# Designing a minibinder against YabP

The binder covered a stretch of β-strand on the Bacillota sporulation protein YabP, where hydrophobic valines lie among lysines and an arginine, with acidic loops close by. All structures and outcomes described here were predicted by computation, and none was measured in an experiment.

Target sequence: MEEKRPVSARPHQLTARGRRSASVTGVKDVLSFDEQEVMLETELGLLQVKGQEMKVKRVALESGEVDMEGQIDSLVYSDAGHYRKSGESFLKRMLK

Starting binder of 88 residues: GERYVVSYGAFRRLSKDEGVLLFVYEKNGRYRLARVRFYREGGLTVLEFDFRRISPEEAEYYRSLARFSSSDPLEILRRALQEFRRLQ

Backbone model:
Amino acid sequence: MEEKRPVSARPHQLTARGRRSASVTGVKDVLSFDEQEVMLETELGLLQVKGQEMKVKRVALESGEVDMEGQIDSLVYSDAGHYRKSGESFLKRMLK
Amino acid sequence: GERYVVSYGAFRRLSKDEGVLLFVYEKNGRYRLARVRFYREGGLTVLEFDFRRISPEEAEYYRSLARFSSSDPLEILRRALQEFRRLQ
């Protein structure tokens, strides 16, 4: 198993292009998504991406990478008070 | 937060490195089909999503094929991932 070493979590970065796509690293969890919103927990807090026809395109689980598309209206960071209380995250559950 | 009424799906492994989940969820009376491709790339497990809207009639068809169901759509993804990641 040549690729068995644990994959390091990548530092958080956000790249948005043309208000039509965004790539996010350092993602700890995908908290929710629908056509108007993608909500992510990142190493630097909650990231809320709002828009029209939003969709998650790609998730790389071990590295915490998420790509999304849509007409992006806003990208807002905030502190993740309530979402962090349980410790039970989607990505964490999926990786165990 | 989000609210989902029903979700279900069926996963099929295409090879040791690739699989596909057909995954239906319903929100606010509207059904969506997600085709989720699972694959390995550079030691990573990658999920690629392709969404489209479907009719209730189409949703019923996919329900008849489903092998997973849950009130939590993320649980459908988790179960498919478990099946994809089984080593033996």

The binder's fourth strand paired with the target's strand: Thr45, Leu47 and Phe49 made backbone hydrogen bonds to target Leu61, Val59 and Lys57, respectively. Its second helix added hydrophobic contacts, and several charged side chains formed salt bridges.

Each variant was made from, and compared with, the parent sequence, meaning the best design up to that point. Residues belong to the binder unless identified as the target's.

## p.Glu26Lys/p.Arg85Glu

Predicted affinity was much lower with these charge reversals, and the binder could not be placed reliably. Arg85, in the second helix, had formed a salt bridge with target Glu62, which a glutamate would probably repel. Glu26, in the second strand, had no stable target contact, although its replacement may also have mattered.

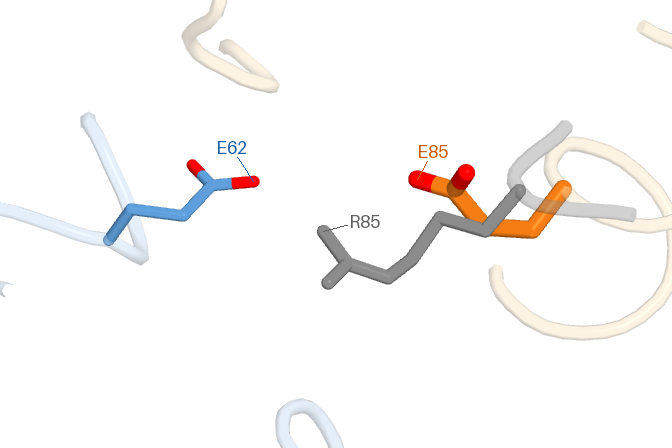
The p.Arg85Glu replacement beside target Glu62, with the old side chain gray, the new one orange and the target blue. Dashes in these pictures mark polar contacts in a single prediction; the text follows the consensus of the predictions, so the two can differ.

## p.Glu48Leu/p.Leu74Ile/p.Glu75Ser

The modelled interface deteriorated in this variant. Leu48 lay against target Arg58, as glutamate had. In the second helix, position 74 moved from target Phe90 to Leu91, and position 75 lost a marginal contact with target Arg93. The binder shifted, and Arg30 lost its salt bridge to target Glu35.

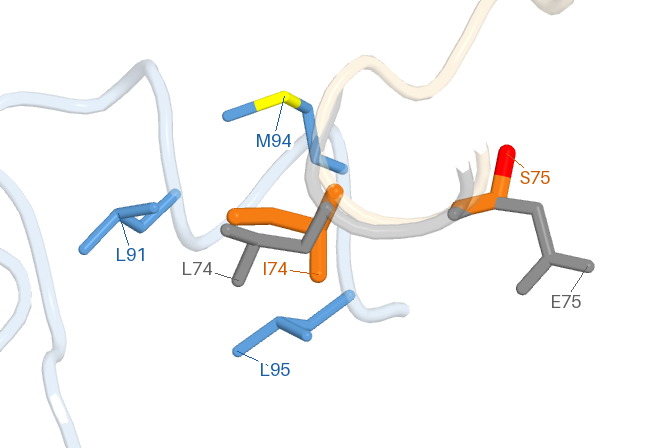
The p.Leu74Ile/p.Glu75Ser replacements near target Leu91, Met94 and Leu95, with the old binder superimposed on the new pose.

## p.Phe49Gln/p.Arg85Tyr

These replacements were expected to reduce affinity. Gln49 kept the backbone bond but lost the ring's packing against target Val56, Lys57 and Val59, a surface that probably suits a small polar group poorly. Neutral Tyr85 only grazed target Glu62. New salt bridges formed at Arg40 and Asp50, while that of Arg30 disappeared.

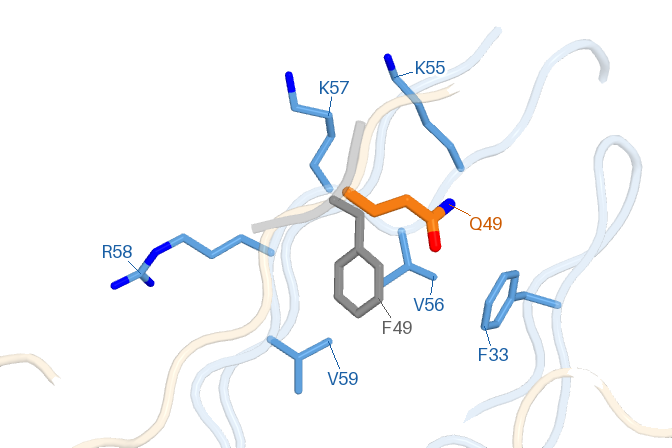
The p.Phe49Gln replacement with target Phe33 and Lys55 through Val59.

## p.Tyr39Ala/p.Leu47Ala/p.Leu81Met

This combination lowered predicted affinity sharply and gave no dependable model of the complex. Leu47 and Leu81 had both rested on target Leu61, whereas Tyr39 had only brushed target Arg58. Shortening one leucine and making the other more flexible may have loosened a hydrophobic cluster.

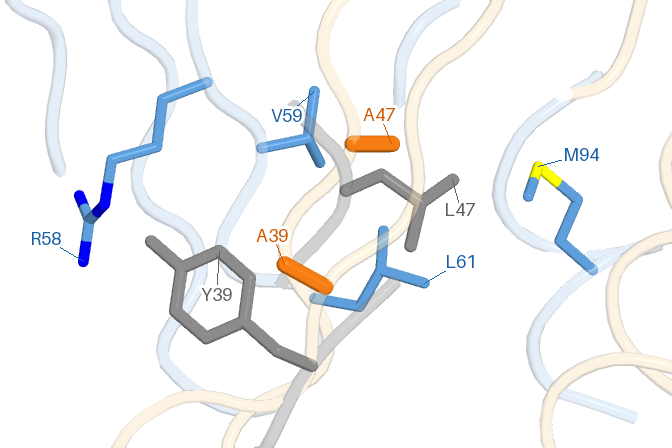
The p.Tyr39Ala/p.Leu47Ala replacements near target Arg58, Val59, Leu61 and Met94.

## p.Thr45Arg/p.Leu81Phe

With these larger side chains, predicted affinity was far lower, and the binder's position became uncertain. Thr45 had packed against target Leu61 and hydrogen-bonded to target Glu62, while Leu81 had touched target Leu61 and Met94. Added bulk may have crowded this region, despite arginine's complementary charge.

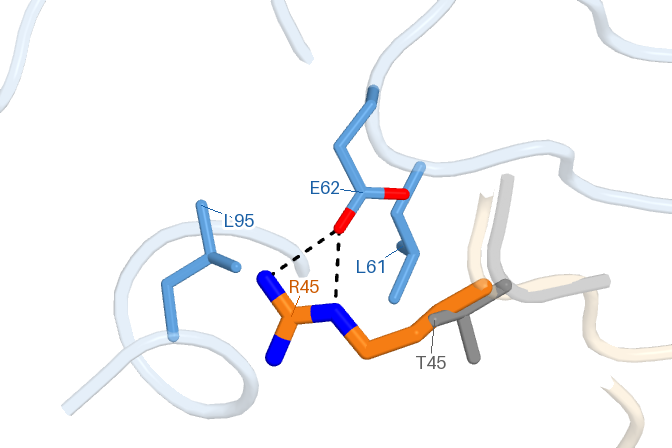
The p.Thr45Arg replacement near target Leu61, Glu62 and Leu95.

## p.Leu44Arg/p.Phe51Tyr/p.Leu74Val

The modelled interface improved, and this variant became the parent sequence. In the fourth strand, Arg44 kept leucine's contact with target Ser63, gave up target Val7 and formed a salt bridge with target Glu65, albeit near the target's positive Arg10 and Arg58. Tyr51 stayed against target Lys55 but exchanged target Phe33 for Val56, whose backbone it hydrogen-bonded. Val74 retained target Phe90 and added target Arg93.

The new polar bonds plausibly outweighed the loss of Arg30's salt bridge, but the gain could not be assigned to any single replacement.

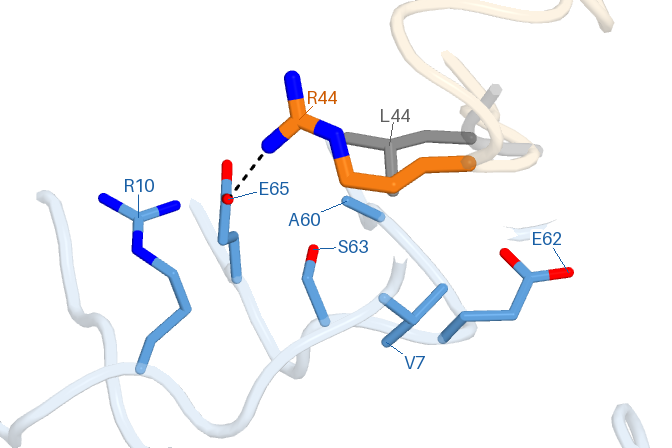
The p.Leu44Arg replacement among target Val7, Arg10, Ser63 and Glu65.

## p.Ser7Ala/p.Ile54Val/p.Arg67Gln

Predicted affinity was essentially unchanged, so the parent sequence was retained. These positions, in the first strand, a loop and the fifth strand, made no persistent contact with the target before or after replacement.

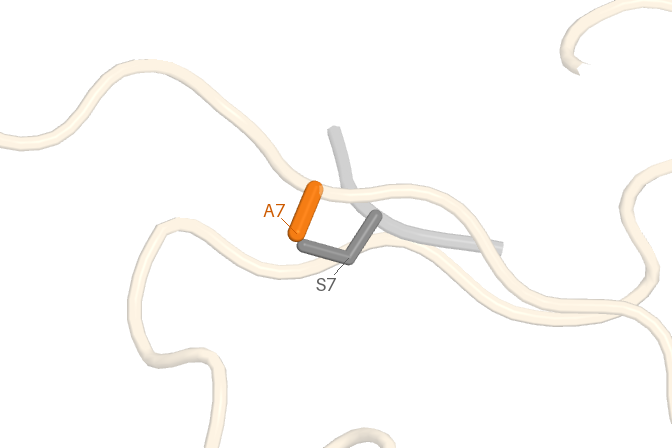
The p.Ser7Ala replacement, with no target residue near enough to draw.

## p.Leu47Gln/p.Phe49Met

This pair was expected to reduce affinity greatly, and no convincing bound arrangement emerged. Leu47 had covered target Leu61, and Phe49 had covered target Val56 and Lys57. A polar amide and a flexible chain probably gave the paired strands less hydrophobic support.

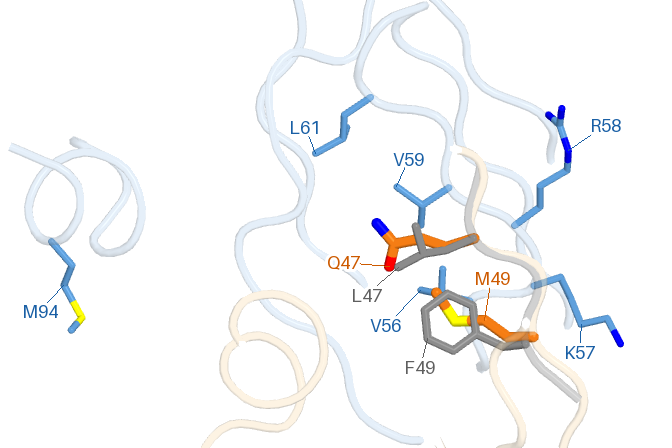
The p.Leu47Gln/p.Phe49Met replacements with target Val56 through Val59, Leu61 and Met94.

## p.Phe49Met/p.Glu75Gln

The modelled interface deteriorated severely. Met49 preserved the backbone bond to target Lys57 but lost the ring's packing, and neighbouring Tyr51 traded its packing on target Val56 for target Phe33. Gln75 lost only a faint contact with target Arg93, making the missing ring the likelier cause.

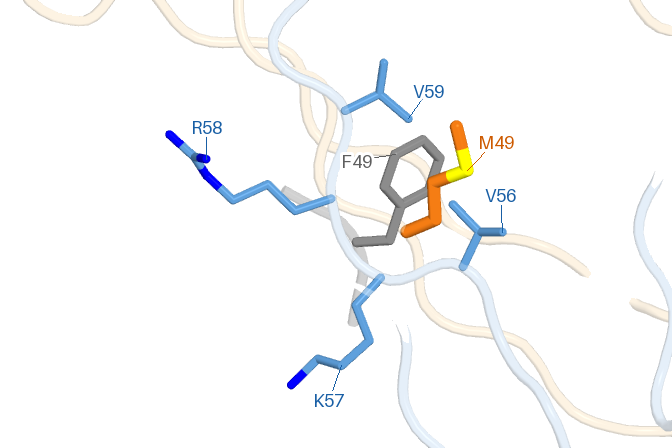
The p.Phe49Met replacement beside target Val56 through Val59.

## p.Gly42Ala/p.Phe49Ile

Predicted affinity was lower for this pair. Ile49 kept the backbone bond and touched target Val56, but no longer packed against target Lys57, and Tyr51 lost its packing on target Val56. A branched chain may cover this surface less fully than a flat ring. Neither residue at loop position 42 engaged the target steadily.

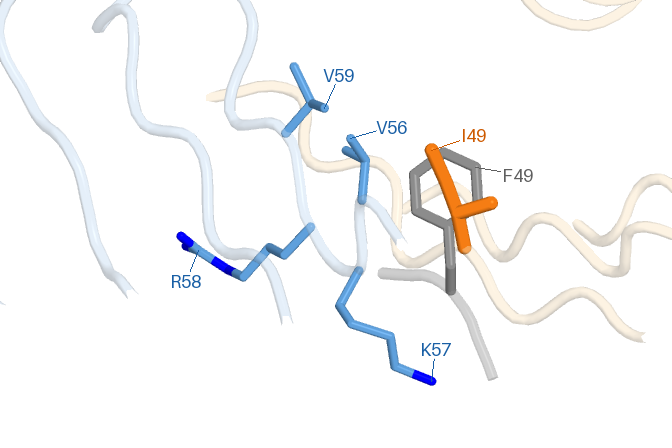
The p.Phe49Ile replacement beside target Val56 through Val59.

## p.Asn28Asp/p.Arg44Tyr/p.Asp50Gly

Much lower predicted affinity followed these replacements. Tyr44 lay against target Glu62 and Ser63 but could not reproduce the salt bridge to target Glu65. Asp50 had scarcely touched target Lys57, yet glycine there may have made the pairing strand too flexible. Loop position 28 still lacked a stable contact.

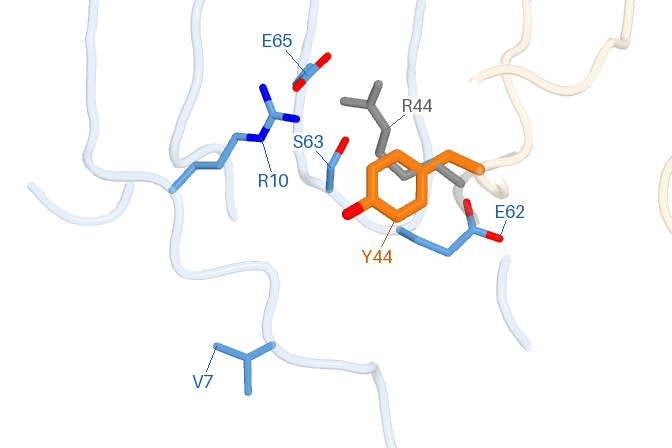
The p.Arg44Tyr replacement near target Glu62, Ser63 and Glu65.

## p.Thr45Ile/p.Leu77Ile

These two isoleucines were expected to reduce affinity substantially. Ile45 kept its backbone bond and packing with target Leu61 but lost the hydrogen bonds to target Glu62; isoleucine is branched like threonine but has no hydroxyl. Ile77 retained target Met94 while losing target Phe90, and Arg44's salt bridge also disappeared.

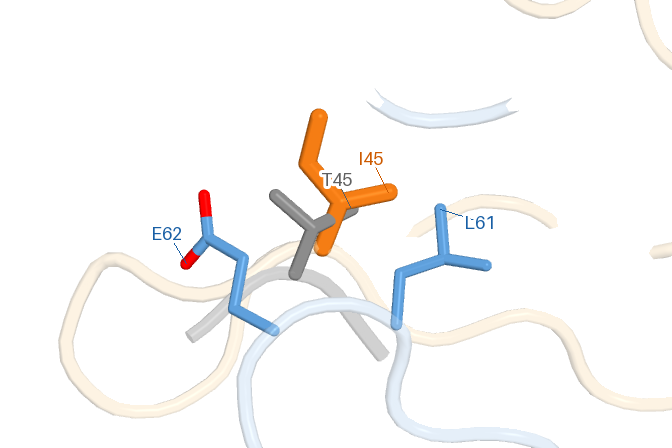
The p.Thr45Ile replacement beside target Leu61 and Glu62.

## p.Arg32Tyr/p.Thr45Ile/p.Val46Glu

Here the modelled interface deteriorated greatly. Ile45 only skimmed the target, without threonine's hydrogen bonds. Tyr32 hydrogen-bonded to target Glu35 where arginine had made a salt bridge. Glu46 replaced valine's packing on target Arg58 with a salt bridge, but Glu41 lost its own to that arginine, suggesting little net electrostatic gain.

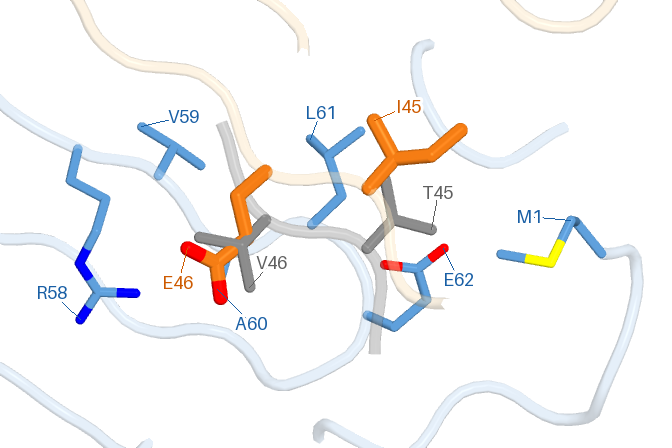
The p.Thr45Ile/p.Val46Glu replacements along target Arg58 through Glu62.

## p.Arg44Lys/p.Glu48Asp/p.Phe49Tyr

This chemically conservative set gave far lower predicted affinity. Lys44 kept the salt bridge to target Glu65, but the shorter Asp48 hardly reached target Arg58, and Tyr49 stopped packing against target Lys57. The binder also shifted. Several small mismatches along one strand may have added up.

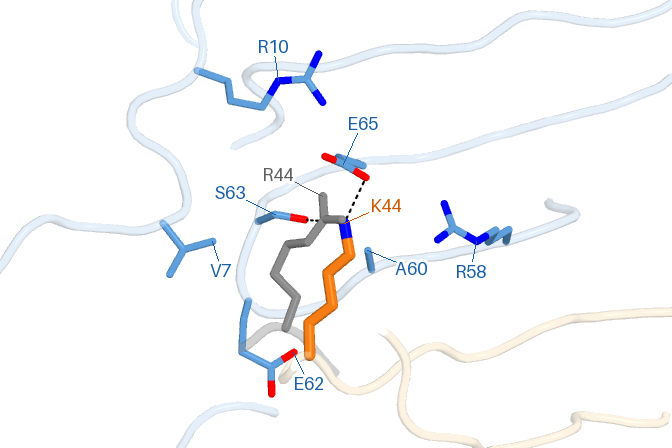
The p.Arg44Lys replacement near target Arg58, Glu62, Ser63 and Glu65.

## p.Tyr39Phe/p.Asp50Pro/p.Glu75Asp

Predicted affinity fell steeply, and the complex could not be modelled with confidence. All three original residues had touched the target only lightly, so their contacts explained little. Proline restricts the backbone and lacks an amide hydrogen, and it may have distorted the strand between Phe49 and Tyr51.

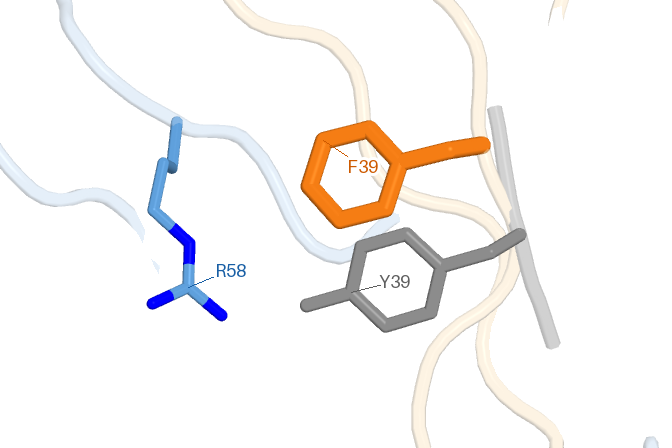
The p.Tyr39Phe replacement beside target Arg58.

## p.Thr45Ile/p.Leu81Phe

Together, these replacements were expected to reduce affinity strongly. Ile45 kept its backbone bonds but lacked the side-chain hydrogen bond to target Glu62. Phe81 touched target Leu61 and Met94 as leucine had, while Arg85 lost its salt bridge. Poorer engagement of target Glu62 was therefore a plausible cause.

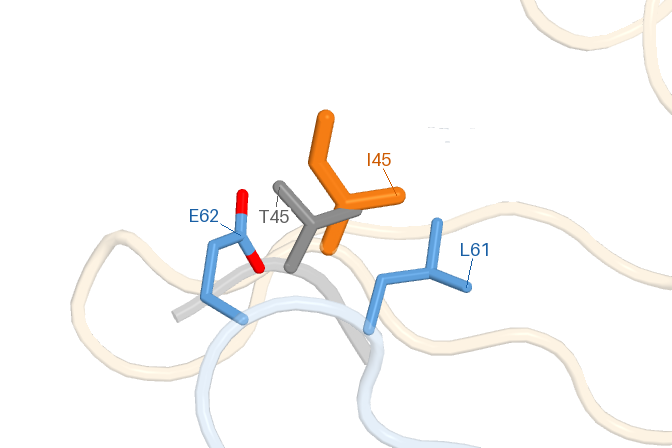
The p.Thr45Ile replacement with target Leu61 and Glu62.

## p.Leu14Glu/p.Ile54Val

Predicted affinity was higher, and both replacements entered the parent sequence. Neither first-strand position 14 nor loop position 54 contacted the target steadily, before or after, so direct contacts did not explain the gain.

Elsewhere, Tyr25 and Arg32 gained packing against target Glu35, and Pro73 against target Phe33, while Glu41 lost its salt bridge and Val46 left target Ala60. The effect may thus have been indirect. An earlier variant containing p.Ile54Val had been neutral, which hinted at a role for p.Leu14Glu without isolating it.

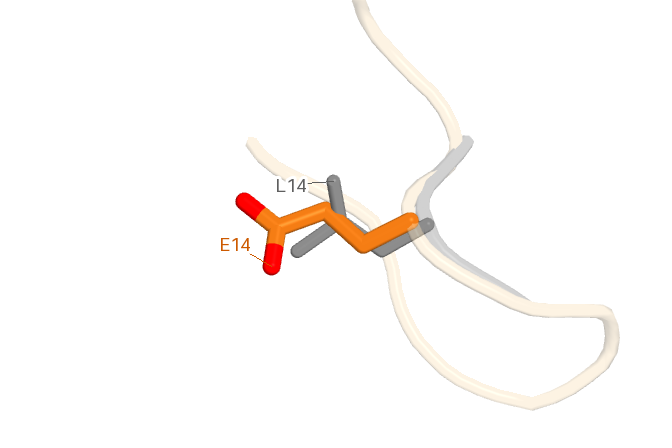
The p.Leu14Glu replacement, with the old binder superimposed on the new pose and no target residue near enough to draw.

## p.Arg44Glu/p.Tyr51Arg

The modelled interface deteriorated with this pair. Arg44 had made only glancing contacts in the current parent sequence; Glu44 gained hydrogen bonds but sat near the negative target Glu62 and Glu65. Arg51 formed a salt bridge with target Glu35, giving up tyrosine's hold on target Lys55 and Val56, and the binder shifted. Repulsion and lost aromatic packing may both have contributed.

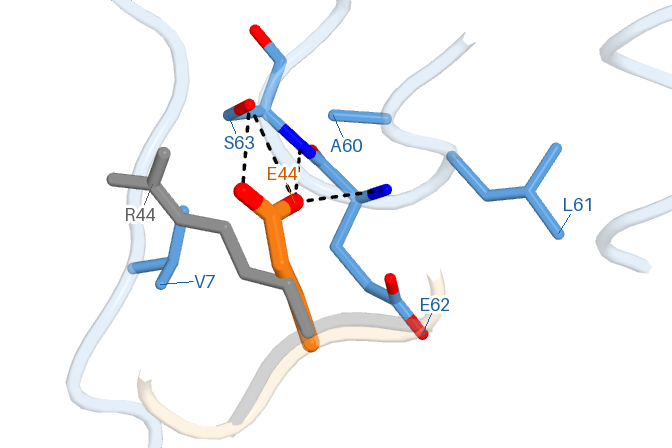
The p.Arg44Glu replacement near target Val7 and Ala60 through Ser63, with the old binder superimposed on the new pose.

## The final design

The best design carried p.Leu14Glu/p.Leu44Arg/p.Phe51Tyr/p.Ile54Val/p.Leu74Val. Its predicted affinity was much higher than that of the starting binder, and its interface was modelled with confidence.

Final sequence: GERYVVSYGAFRRESKDEGVLLFVYEKNGRYRLARVRFYREGGRTVLEFDYRRVSPEEAEYYRSLARFSSSDPVEILRRALQEFRRLQ

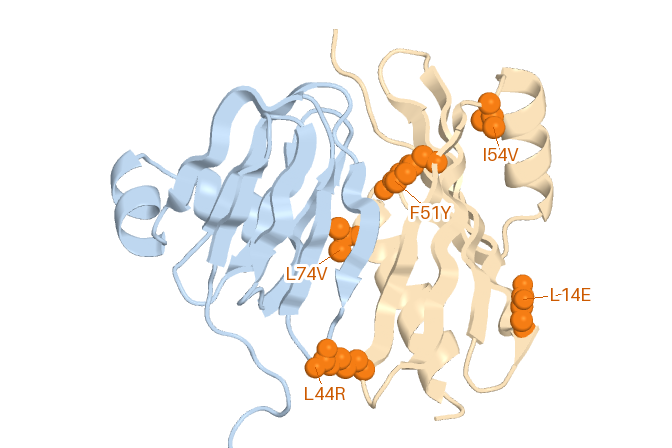
The final complex, with the target pale blue, the binder pale orange and the side chains that differ from the start as orange spheres.

## What YabP wants from a binder

The predictions favored a binder strand paired with target Lys57, Val59 and Leu61. Along it, they preferred a small hydroxyl-bearing threonine at 45 for target Glu62, valine at 46 against target Arg58, hydrophobic leucine at 47 against target Leu61, and phenylalanine at 49 over target Val56 and Lys57. Tyrosine at 51 added packing and a hydrogen bond to the target backbone. Arginine at 44 belonged to a favorable combination, although its final contacts were slight.

Around this strand, the models favored nonpolar side chains at 23, 73, 74 and 77 against target Phe33, and Leu81 against target Leu61. Arg32 and Arg85 supplied positive partners for target Glu35 and Glu62, respectively, with Tyr25 also resting on target Glu35.

The predictions disfavored variants that replaced Thr45 or Phe49, made position 47 small or polar, put glycine or proline at 50, or placed a negative charge at 44 or 85. Because every variant combined replacements, these preferences remained inferences for any single position.